Side-chain swaps in an antibody Fv modelled against a heavy-metal-associated domain

The target was a heavy-metal-associated domain-containing protein from Acidithiobacillus, possibly a single domain of the full protein. Its site combined a helical surface with the neighbouring loops.

Target sequence: MVHAASATSIFKVPSMSCGDKACETAIYIALHRMPGVEHIRIDDMKRTVTVTYDSKKMSAPVLLRTFQRIGYPASLVHG

Starting Fv, heavy chain (HC) and light chain (LC): VH: DVQLKQSGPGLVQPSQSLSITCTVSGFSLSTSVIHWVRQSPGKGLEWLGVILPAGMTLYNAAFISRLTISKDNSKSQVFFKMNSLQANDTGIYYCGRTEGRSGIAYWGQGTSVTVSS VL: DIQMTQTTSSLSASLGDRVTISCRASQDIYGRLNWYQQKPDGTVKLLIYYASNLASGVPSRFSGSGSGTDYSLTISNLEQEDIATYFCQQGEGLPLTFGGGTKLEIK

Predicted starting complex, target first:
């Protein structure tokens, strides 16, 4: 294995109740501490969260469970 | 249908602690974002902090050393505690719930707090 | 911290008038601007979110506009029930911050 496999998943988060930085900050902190997470982009207008991660350490199903656990149920749109 | 009802004392002695309970109905606290805001004659409306669905809190840095927000989802209650009150903490304290992409869509009735000299 | 300025602290208008209340942010807030109505009894209601979206149950005579640092709340066809203080609030940065308020009185 000569290259770490980064994956990107896009999640729709319909219940994202963020009209402000407080919700974005909380989602960021919760995801950022997960193993293998490399980059997080939150788009509150689209209610999407884009996560780039090391596919050896993290997966979309685990990220979906994390969204559920923090109270922002999500669905996978891409990746 | 959606309500946030506040309790707590109206008159507080200097250096004492303020405790307010915000009891919610018409929605699940476990999926909700609850903010605390106060209004004072000297500084107008000030955001104090927020508690998020899973219980994570974020505080205004000006209050972080003396403010604790917590909740009990099964009782539908959010608890606000602020220590070491002084006269300039006199004001009206509100809890409020966000909805969707909106700001604070539902507000409690407010708790009027007077810190006597 | 992002400072929110409402330079007009009070204003008087007549029933049926159209008024505009201004709010300015100390930096770009990218449309993350909410408007609240506080009635004389202290009750607070969200009117406008994300600069221009009307909150649920709010009459269409309320509207919001603006971008960047400059935002406005417009109330057309003023009614007696519109006697209140109006606050803007930015959601782009922590701490969340509010304007100083504009008290509306009806002659």
């Amino acid at each position: 294995m000569v290259h770490a496999a980064s994956a990107t998943s896009i999640f729709k988060v319909p219940s994202m109740s963020c009209g402000d930085k407080a919700c974005e900050t909380a989602i960021y902190i919760a995801l950022h501490r997960m193993p293998g997470v490399e980059h997080i982009r939150i788009d509150d207008m689209k209610r999407t969260v884009t996560v780039t991660y090391d596919s050896k350490k993290m997966s979309a199903p685990v990220l979906l469970r994390t969204f559920q656990r923090i109270g922002y149920p999500a669905s996978l749109v891409h990746g | 249908d959606v309500q946030l009802k506040q309790s707590g004392p109206g008159l507080v002695q200097p250096s004492q602690s303020l405790s307010i309970t915000c009891t919610v109905s018409g929605f699940s606290l476990s999926t909700s974002v609850i903010h605390w805001v106060r209004q004072s004659p000297g500084k107008g409306l000030e955001w104090l902090g927020v508690i998020l669905p899973a219980g994570m809190t974020l505080y205004n840095a000006a209050f972080i050393s003396r403010l604790t927000i917590s909740k009990d989802n099964s009782k539908s209650q959010v608890f606000f505690k602020m220590n070491s009150l002084q006269a300039n903490d006199t004001g009206i304290y509100y809890c409020g719930r966000t909805e969707g992409r909106s700001g604070i869509a539902y507000w409690g009735q407010g708790t009027s707090v007077t810190v006597s000299s | 911290d992002i400072q929110m300025t409402q330079t007009t602290s009070s204003l008087s208008a007549s029933l049926g008038d159209r008024v505009t209340i201004s709010c300015r942010a100390s930096q770009d807030i990218y449309g993350r601007l909410n408007w609240y109505q506080q009635k004389p009894d202290g009750t607070v209601k969200l009117l406008i979110y994300y600069a221009s979206n009307l909150a649920s149950g709010v009459p269409s005579r309320f509207s919001g506009s603006g971008s960047g640092t400059d935002y406005s709340l417009t109330i057309s066809n003023l009614e007696q029930e519109d006697i209140a203080t109006y606050f803007c609030q930015q959601g782009e940065g922590l701490p969340l911050t509010f304007g100083g308020g504009t008290k509306l009185e009806i002659k």

Every structure and every effect on binding was computed by a predictive model, not measured. Numbering is sequential along each chain. Each step was made on, and compared with, the best design so far, called the parent sequence.

The target's helices presented the mostly nonpolar A22, T25, A26, I29 and I70, with Y72 nearby, and its loops supplied M16 to D20, D44, M45 and R47. At the start, HC L52, P53, A54, M56 and L58 of CDR-H2 covered the nonpolar patch. In CDR-H3, HC T98 and G100 hydrogen-bonded to the backbone of target S17 and C18, respectively. LC R32 formed salt bridges with target E24 and D44, LC Y50 lay against target M45, and CDR-L3 met target D20 and K21.

With HC T98S and LC R32M in place in step 1, the binder was predicted to underperform the parent sequence, and both swaps were dropped. The variant could not be placed reliably on the target. Serine keeps a hydroxyl like the one that bonded to target S17, but methionine cannot replace the salt bridges to target E24 and D44. The lost charge was a plausible cause, though it was not tested alone.

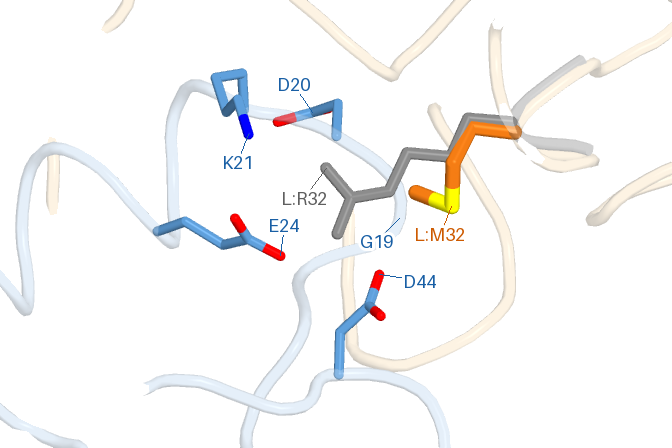
LC R32M laid onto the earlier pose near target K21, E24 and D44, with the old side chain gray, the new one orange and target residues blue. Each close-up shows one of several predicted models, with close polar atoms joined by dashes; some don't hold up in repeat predictions, and the text doesn't count them.

The lone swap of step 2, HC T98G, seemed to hurt predicted binding severely and was discarded. Threonine had hydrogen-bonded to the backbone of target S17, and the glycine variant had no dependable pose. Glycine removes the hydroxyl and frees the backbone, so it may have both broken that bond and loosened the base of CDR-H3.

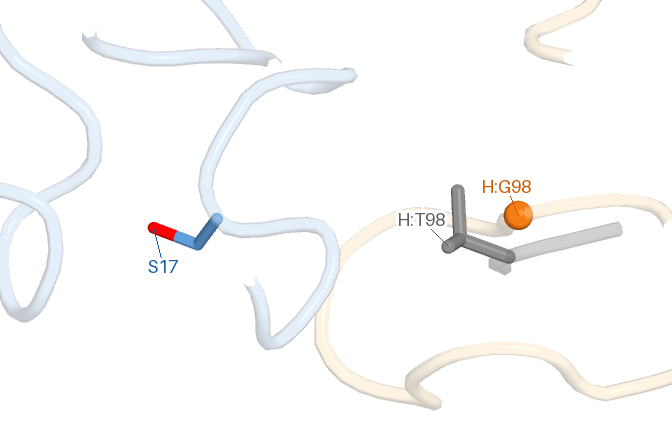
HC T98G beside target S17.

For modelled binding, the combination of HC V33W, P53V and G100V in step 3 was detrimental, and it was not kept. HC V33 had grazed target S17, C23 and Y72, HC P53 had rested on target Y72, and HC G100 had shared a backbone hydrogen bond with target C18. The new contacts were uncertain. Tryptophan may have crowded the site, or losing proline may have relaxed CDR-H2.

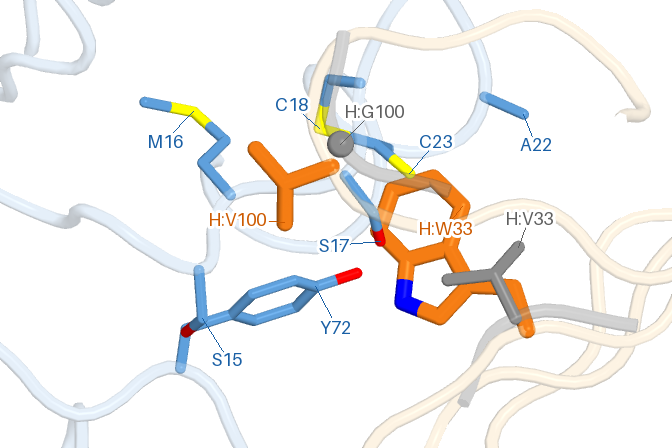
HC V33W and G100V laid onto the earlier pose near target S17, C18, C23 and Y72.

Step 4, comprising HC M56F, T98H and S102N, read as a large loss for predicted binding and was rejected. No trustworthy complex emerged. Rigid rings had replaced both the flexible HC M56, which lay on target A26 and I29, and the small HC T98 at target S17, and either might have fitted poorly. HC S102 had only brushed target G19.

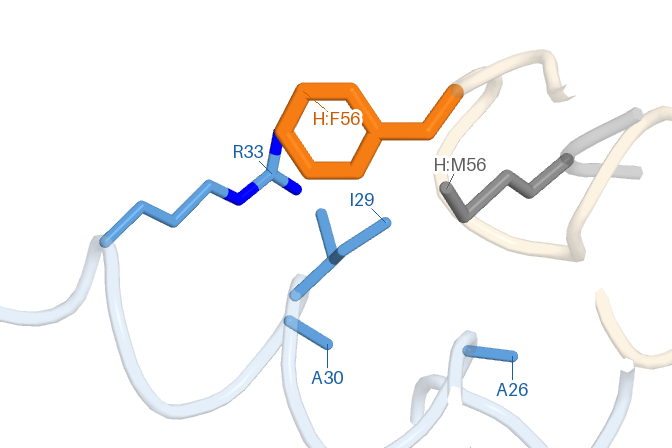
HC M56F near target A26, I29, A30 and R33.

Step 5 concerned HC T31L with LC G93T and L94F: computed binding worsened, and the parent sequence stood. HC T31 had lacked a steady contact, while LC G93 had skimmed target K21 and LC L94 had packed against it. Extra bulk in CDR-L3 may have been unwelcome there, but the variant's position was too uncertain to tell.

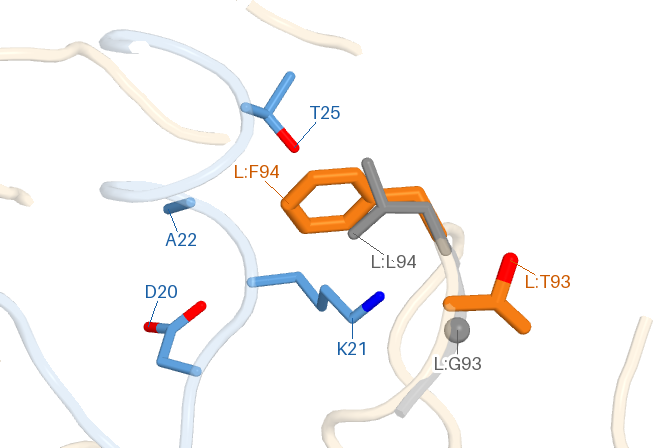
LC L94F and G93T near target D20, K21, A22 and T25.

With HC A54G, HC G100I and LC N53R in place in step 6, the binder was predicted to outbind the parent sequence. HC position 54 exchanged packing on target I70 for a backbone hydrogen bond to it, perhaps because losing the methyl group let the loop approach or turn differently. HC position 100 made the opposite trade, giving up its backbone bond to target C18 and packing against target S15. LC R53 found no steady partner, and LC R32 no longer sat near the like charge of target K21. All three swaps were carried forward, their separate contributions unknown.

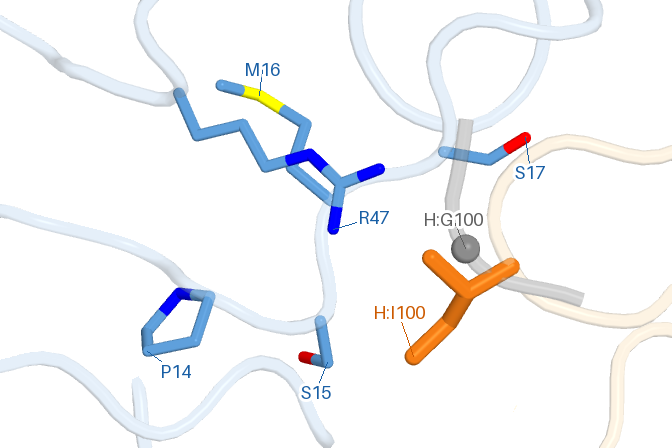
HC G100I near target P14, S15, M16, S17 and R47.

In step 7, HC L52M, HC E99Q and LC G93D together seemed to help predicted binding, and they were retained. HC M52 kept leucine's contact with target A26 and also reached target Y72, as suits a longer, flexible side chain whose sulfur packs well against aromatic rings. HC Q99 and LC D93 stayed at the fringes of target S17 and K21, respectively, although their altered charges may also have mattered.

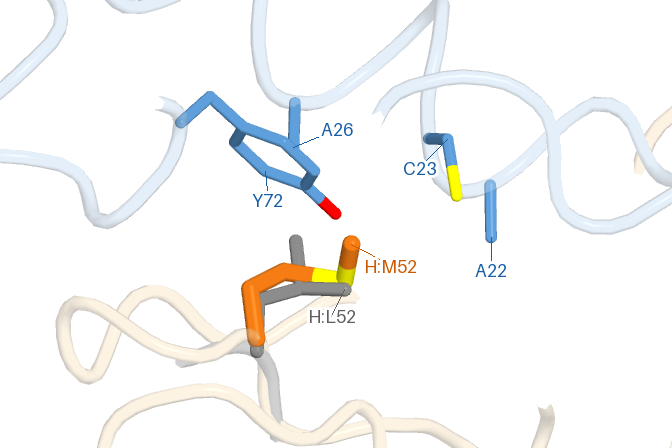
HC L52M among target A22, C23, A26 and Y72.

For computed binding, the set of HC L58F, HC I100Y and LC G91A in step 8 was strongly detrimental, and it was dropped. HC F58 spread beyond target A22 and T25 to A26 and I29, but HC M52 lost target Y72, HC M56 lost target A30 and LC L94 lost target T25. HC Y100 gave up the packing on target S15 and merely grazed S17, while LC A91 lacked glycine's backbone bond to target K21. The larger residues may have displaced their neighbours from a close fit.

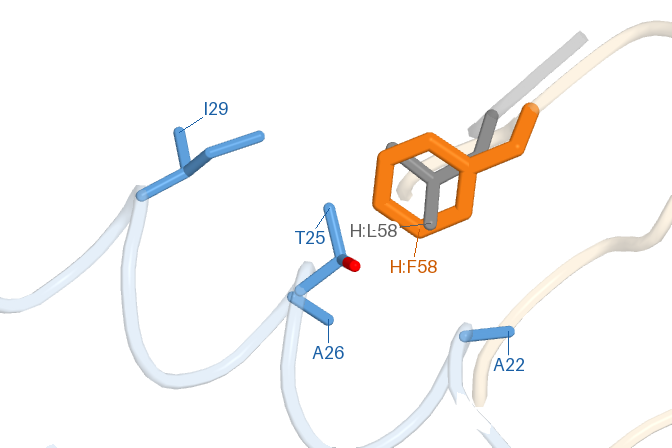
HC L58F against target A22, T25, A26 and I29.

Step 9, made up of HC G54Y, HC G103F and LC L94S, amounted to a large predicted loss and left the parent sequence unchanged. HC G54 had bonded to the backbone of target I70, LC L94 had covered target K21, A22 and T25, and HC G103 had made no stable contact. The variant gave no reliable pose. Serine would offer less nonpolar surface than leucine, and replacing glycines with aromatic residues could have distorted either HC loop.

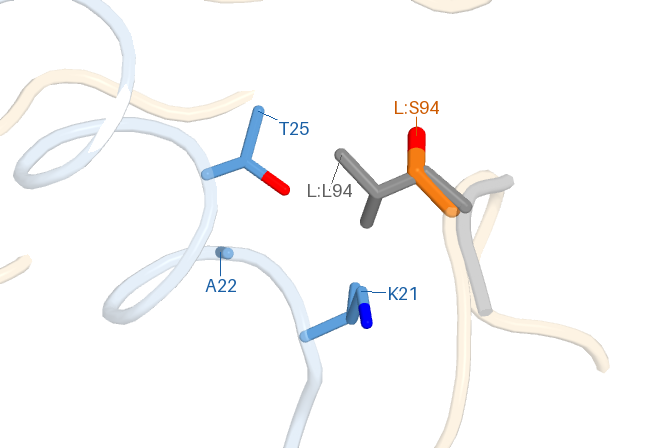
LC L94S laid onto the earlier pose near target K21, A22 and T25.

Step 10 concerned HC I104R alone: predicted binding improved, and the swap was kept. Neither residue touched the target steadily, so direct contact did not explain the gain. Elsewhere, HC V33 and I100 came to pack against target C18, and HC I100 gained a backbone hydrogen bond with target S17. Arginine probably acted indirectly, by altering how CDR-H3 sat.

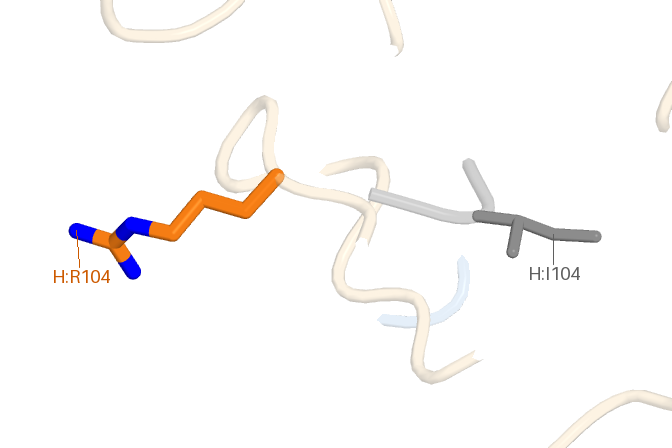
HC I104R with the old binder laid onto the new pose and no target residue close enough to draw.

With HC P53A and L58N in place in step 11, the binder was expected to fall far short of the parent sequence, and neither swap survived. HC A53 still met target G71 but lost Y72. HC N58 only skimmed target A22, T25 and A26, where leucine had packed, and HC I100 lost its hold on target G19. A smaller residue and a polar amide presumably covered this largely nonpolar surface less well.

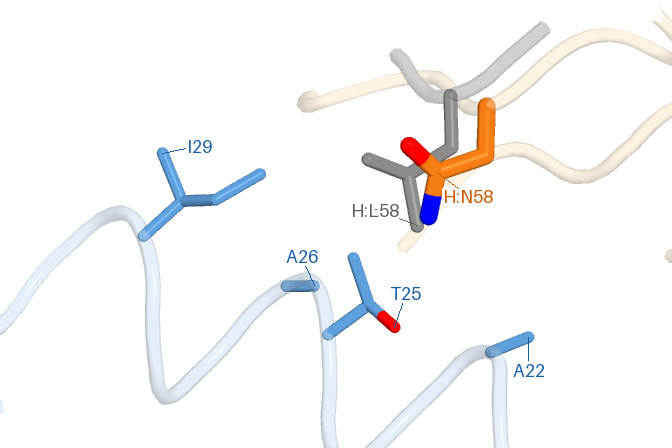
HC L58N near target A22, T25, A26 and I29.

In step 12, HC G54A and I100H seemed to hurt modelled binding and were set aside. HC A54 returned to packing on target I70 without the backbone bond. HC H100 made only glancing contact, whereas isoleucine had bonded to the backbone of target S17 and packed against C18 and G19. HC V33 also lost target C18, and HC P53 lost target G71. Either swap could have been responsible.

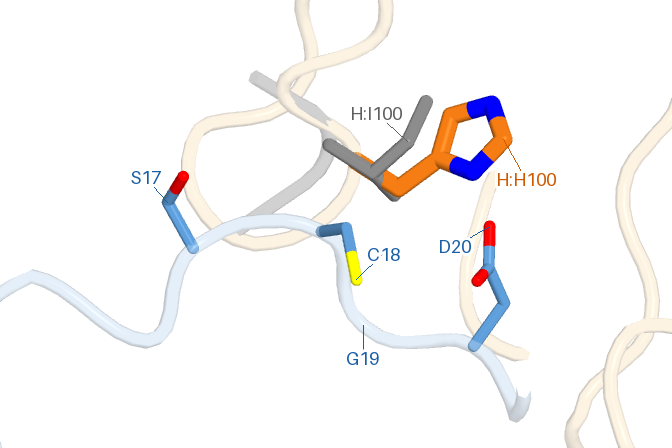
HC I100H beside target S17, C18, G19 and D20.

For predicted binding, the pair LC Y50F and R53G in step 13 was about neutral, and it was not adopted. LC F50 remained on target G19 but lost tyrosine's hydrogen bond to target D44 and its packing on M45. LC G53 lost arginine's faint touch on target M45. These contacts apparently contributed little, unless the swaps offset each other.

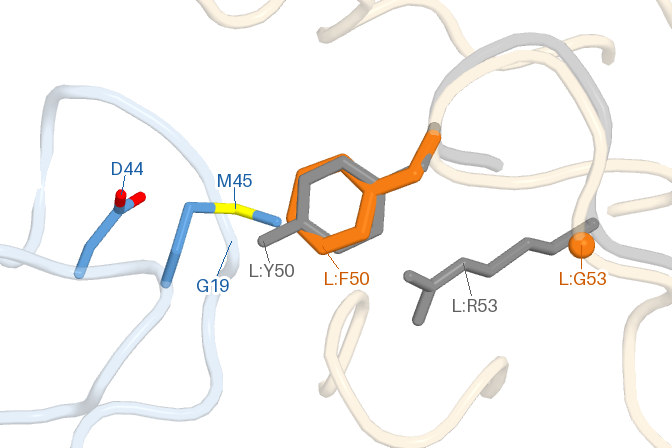
LC Y50F and R53G near target G19, D44 and M45.

HC S102L, in step 14, read as essentially a non-event for computed binding, and serine stayed. Serine had had no steady partner and leucine only brushed target S17, so the added nonpolar surface probably found little to bury itself against.

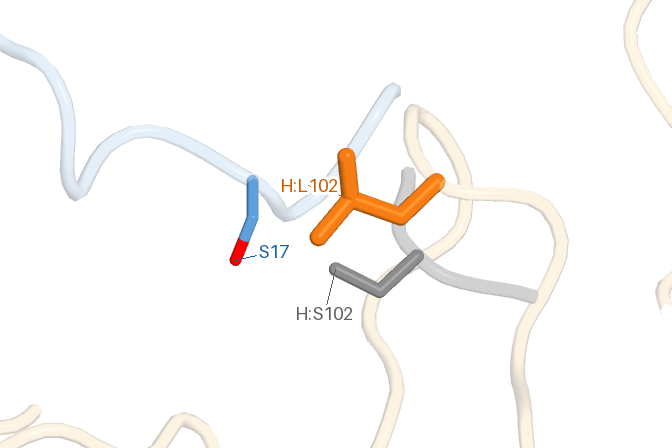
HC S102L beside target S17.

Step 15 concerned HC T57V and LC Y30K: modelled binding improved, and both entered the parent sequence. Neither position held a steady target contact before or after. HC M52 gained packing on target A22 as LC L94 lost it, and HC R101 gained a hydrogen bond to the backbone of target D44. Valine may have adjusted CDR-H2, or lysine may have complemented the target's acidic residues from a distance, but the contacts did not settle the cause.

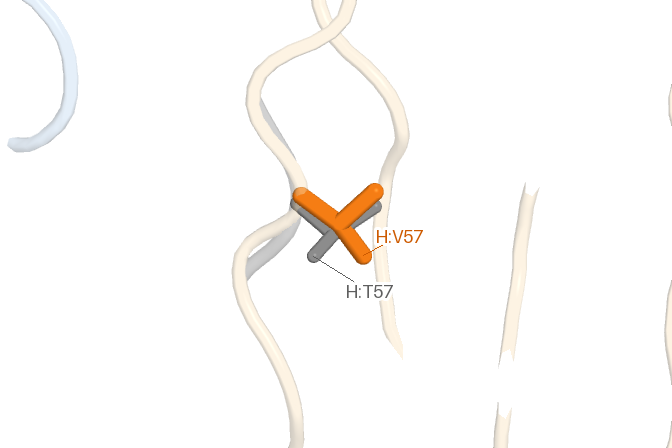
HC T57V, with no target residue close enough to draw.

With HC M52L, HC I100N and LC D93G in place in step 16, the binder was predicted to trail the parent sequence, which was retained. HC L52 kept target A22 and A26 but lost C23 and Y72, again suggesting that methionine's reach was useful. HC N100 no longer packed against target G19, and LC position 93 remained marginal to target K21. HC M56 also lost target A30, and HC R101 lost its backbone bond to target S17.

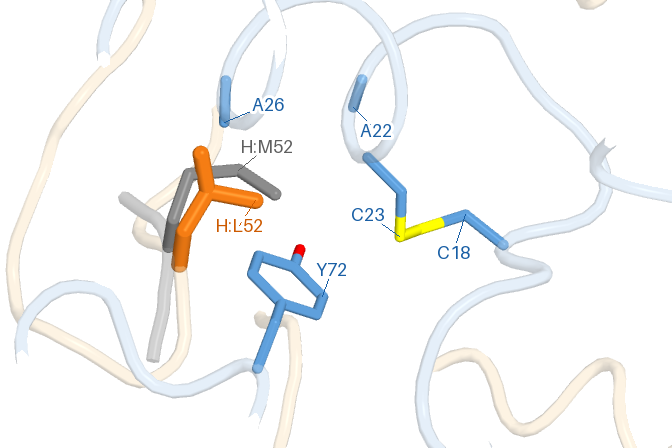
HC M52L among target C18, A22, C23, A26 and Y72.

In step 17, HC I100N, HC R101Y and LC G91E seemed to hurt predicted binding greatly and were rejected. LC E91 lost the backbone bond to target K21 and pressed a negative charge against target D20, a likely source of repulsion. HC N100 packed on target S17 instead of G19, while HC Y101 preserved most of arginine's contacts but not its bond to the backbone of target M45. HC H35 and T98 gained hydrogen bonds to target D20, and HC V50 met target A22. These gains evidently did not compensate, and packing was also lost between HC V33 and target C18, HC M56 and target A30, and LC Y50 and target G19.

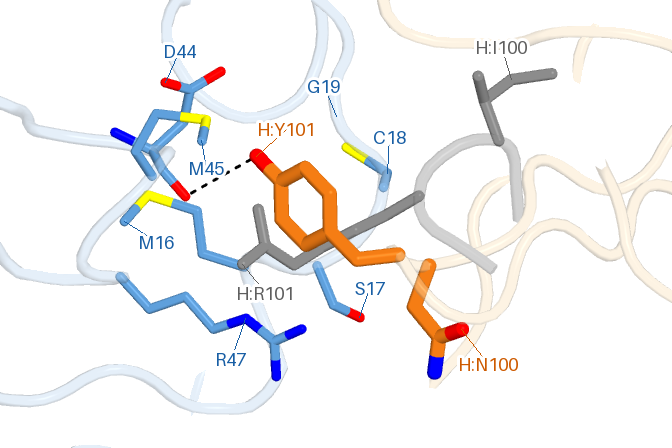
HC R101Y and I100N near target S17, C18, G19, D44, M45 and R47.

The best design overall came from step 15 and carried HC L52M, A54G, T57V, E99Q, G100I and I104R with LC Y30K, N53R and G93D. It was predicted to bind far better than the starting Fv, and its interface was modelled with confidence.

Final Fv: VH: DVQLKQSGPGLVQPSQSLSITCTVSGFSLSTSVIHWVRQSPGKGLEWLGVIMPGGMVLYNAAFISRLTISKDNSKSQVFFKMNSLQANDTGIYYCGRTQIRSGRAYWGQGTSVTVSS VL: DIQMTQTTSSLSASLGDRVTISCRASQDIKGRLNWYQQKPDGTVKLLIYYASRLASGVPSRFSGSGSGTDYSLTISNLEQEDIATYFCQQGEDLPLTFGGGTKLEIK

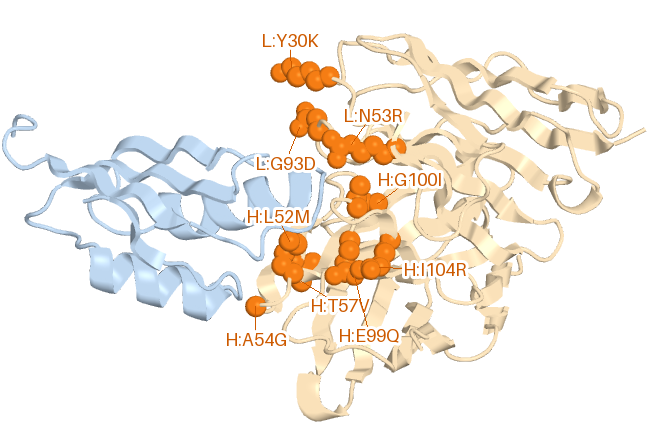
The whole final complex, with the target pale blue, the binder pale orange and side chains that differ from the start as orange spheres.

On the target's helical patch, the predictions favored medium-sized nonpolar side chains: HC M52 reaching target A22, C23, A26 and Y72, HC P53 on target G71 and Y72, HC M56 on target A26, I29 and A30, and HC L58 on target A22 and T25. LC L94 and L96 extended the packing to target K21 and D20. Glycine was preferred at HC 54 and LC 91, where the backbone bonded to target I70 and K21, respectively. Along the target's loops, the favored design kept threonine at HC 98 and placed HC V33 on target C18, HC I100 on target G19, HC R101 against the backbone of target S17, D44 and M45, and the positive LC R32 opposite target D44. Arginine at HC 104 was favored despite making no steady contact.

The predictions disfavored glycine at HC 98, as well as variants with aromatic residues at HC 54, 56 or 58, polar residues at HC 58 or LC 94, aromatic or polar replacements for HC I100, or an acid at LC 91 beside target D20. Only the preferences at HC 98 and 104 rested on single swaps, so the others remained inferences from combined changes and modelled contacts.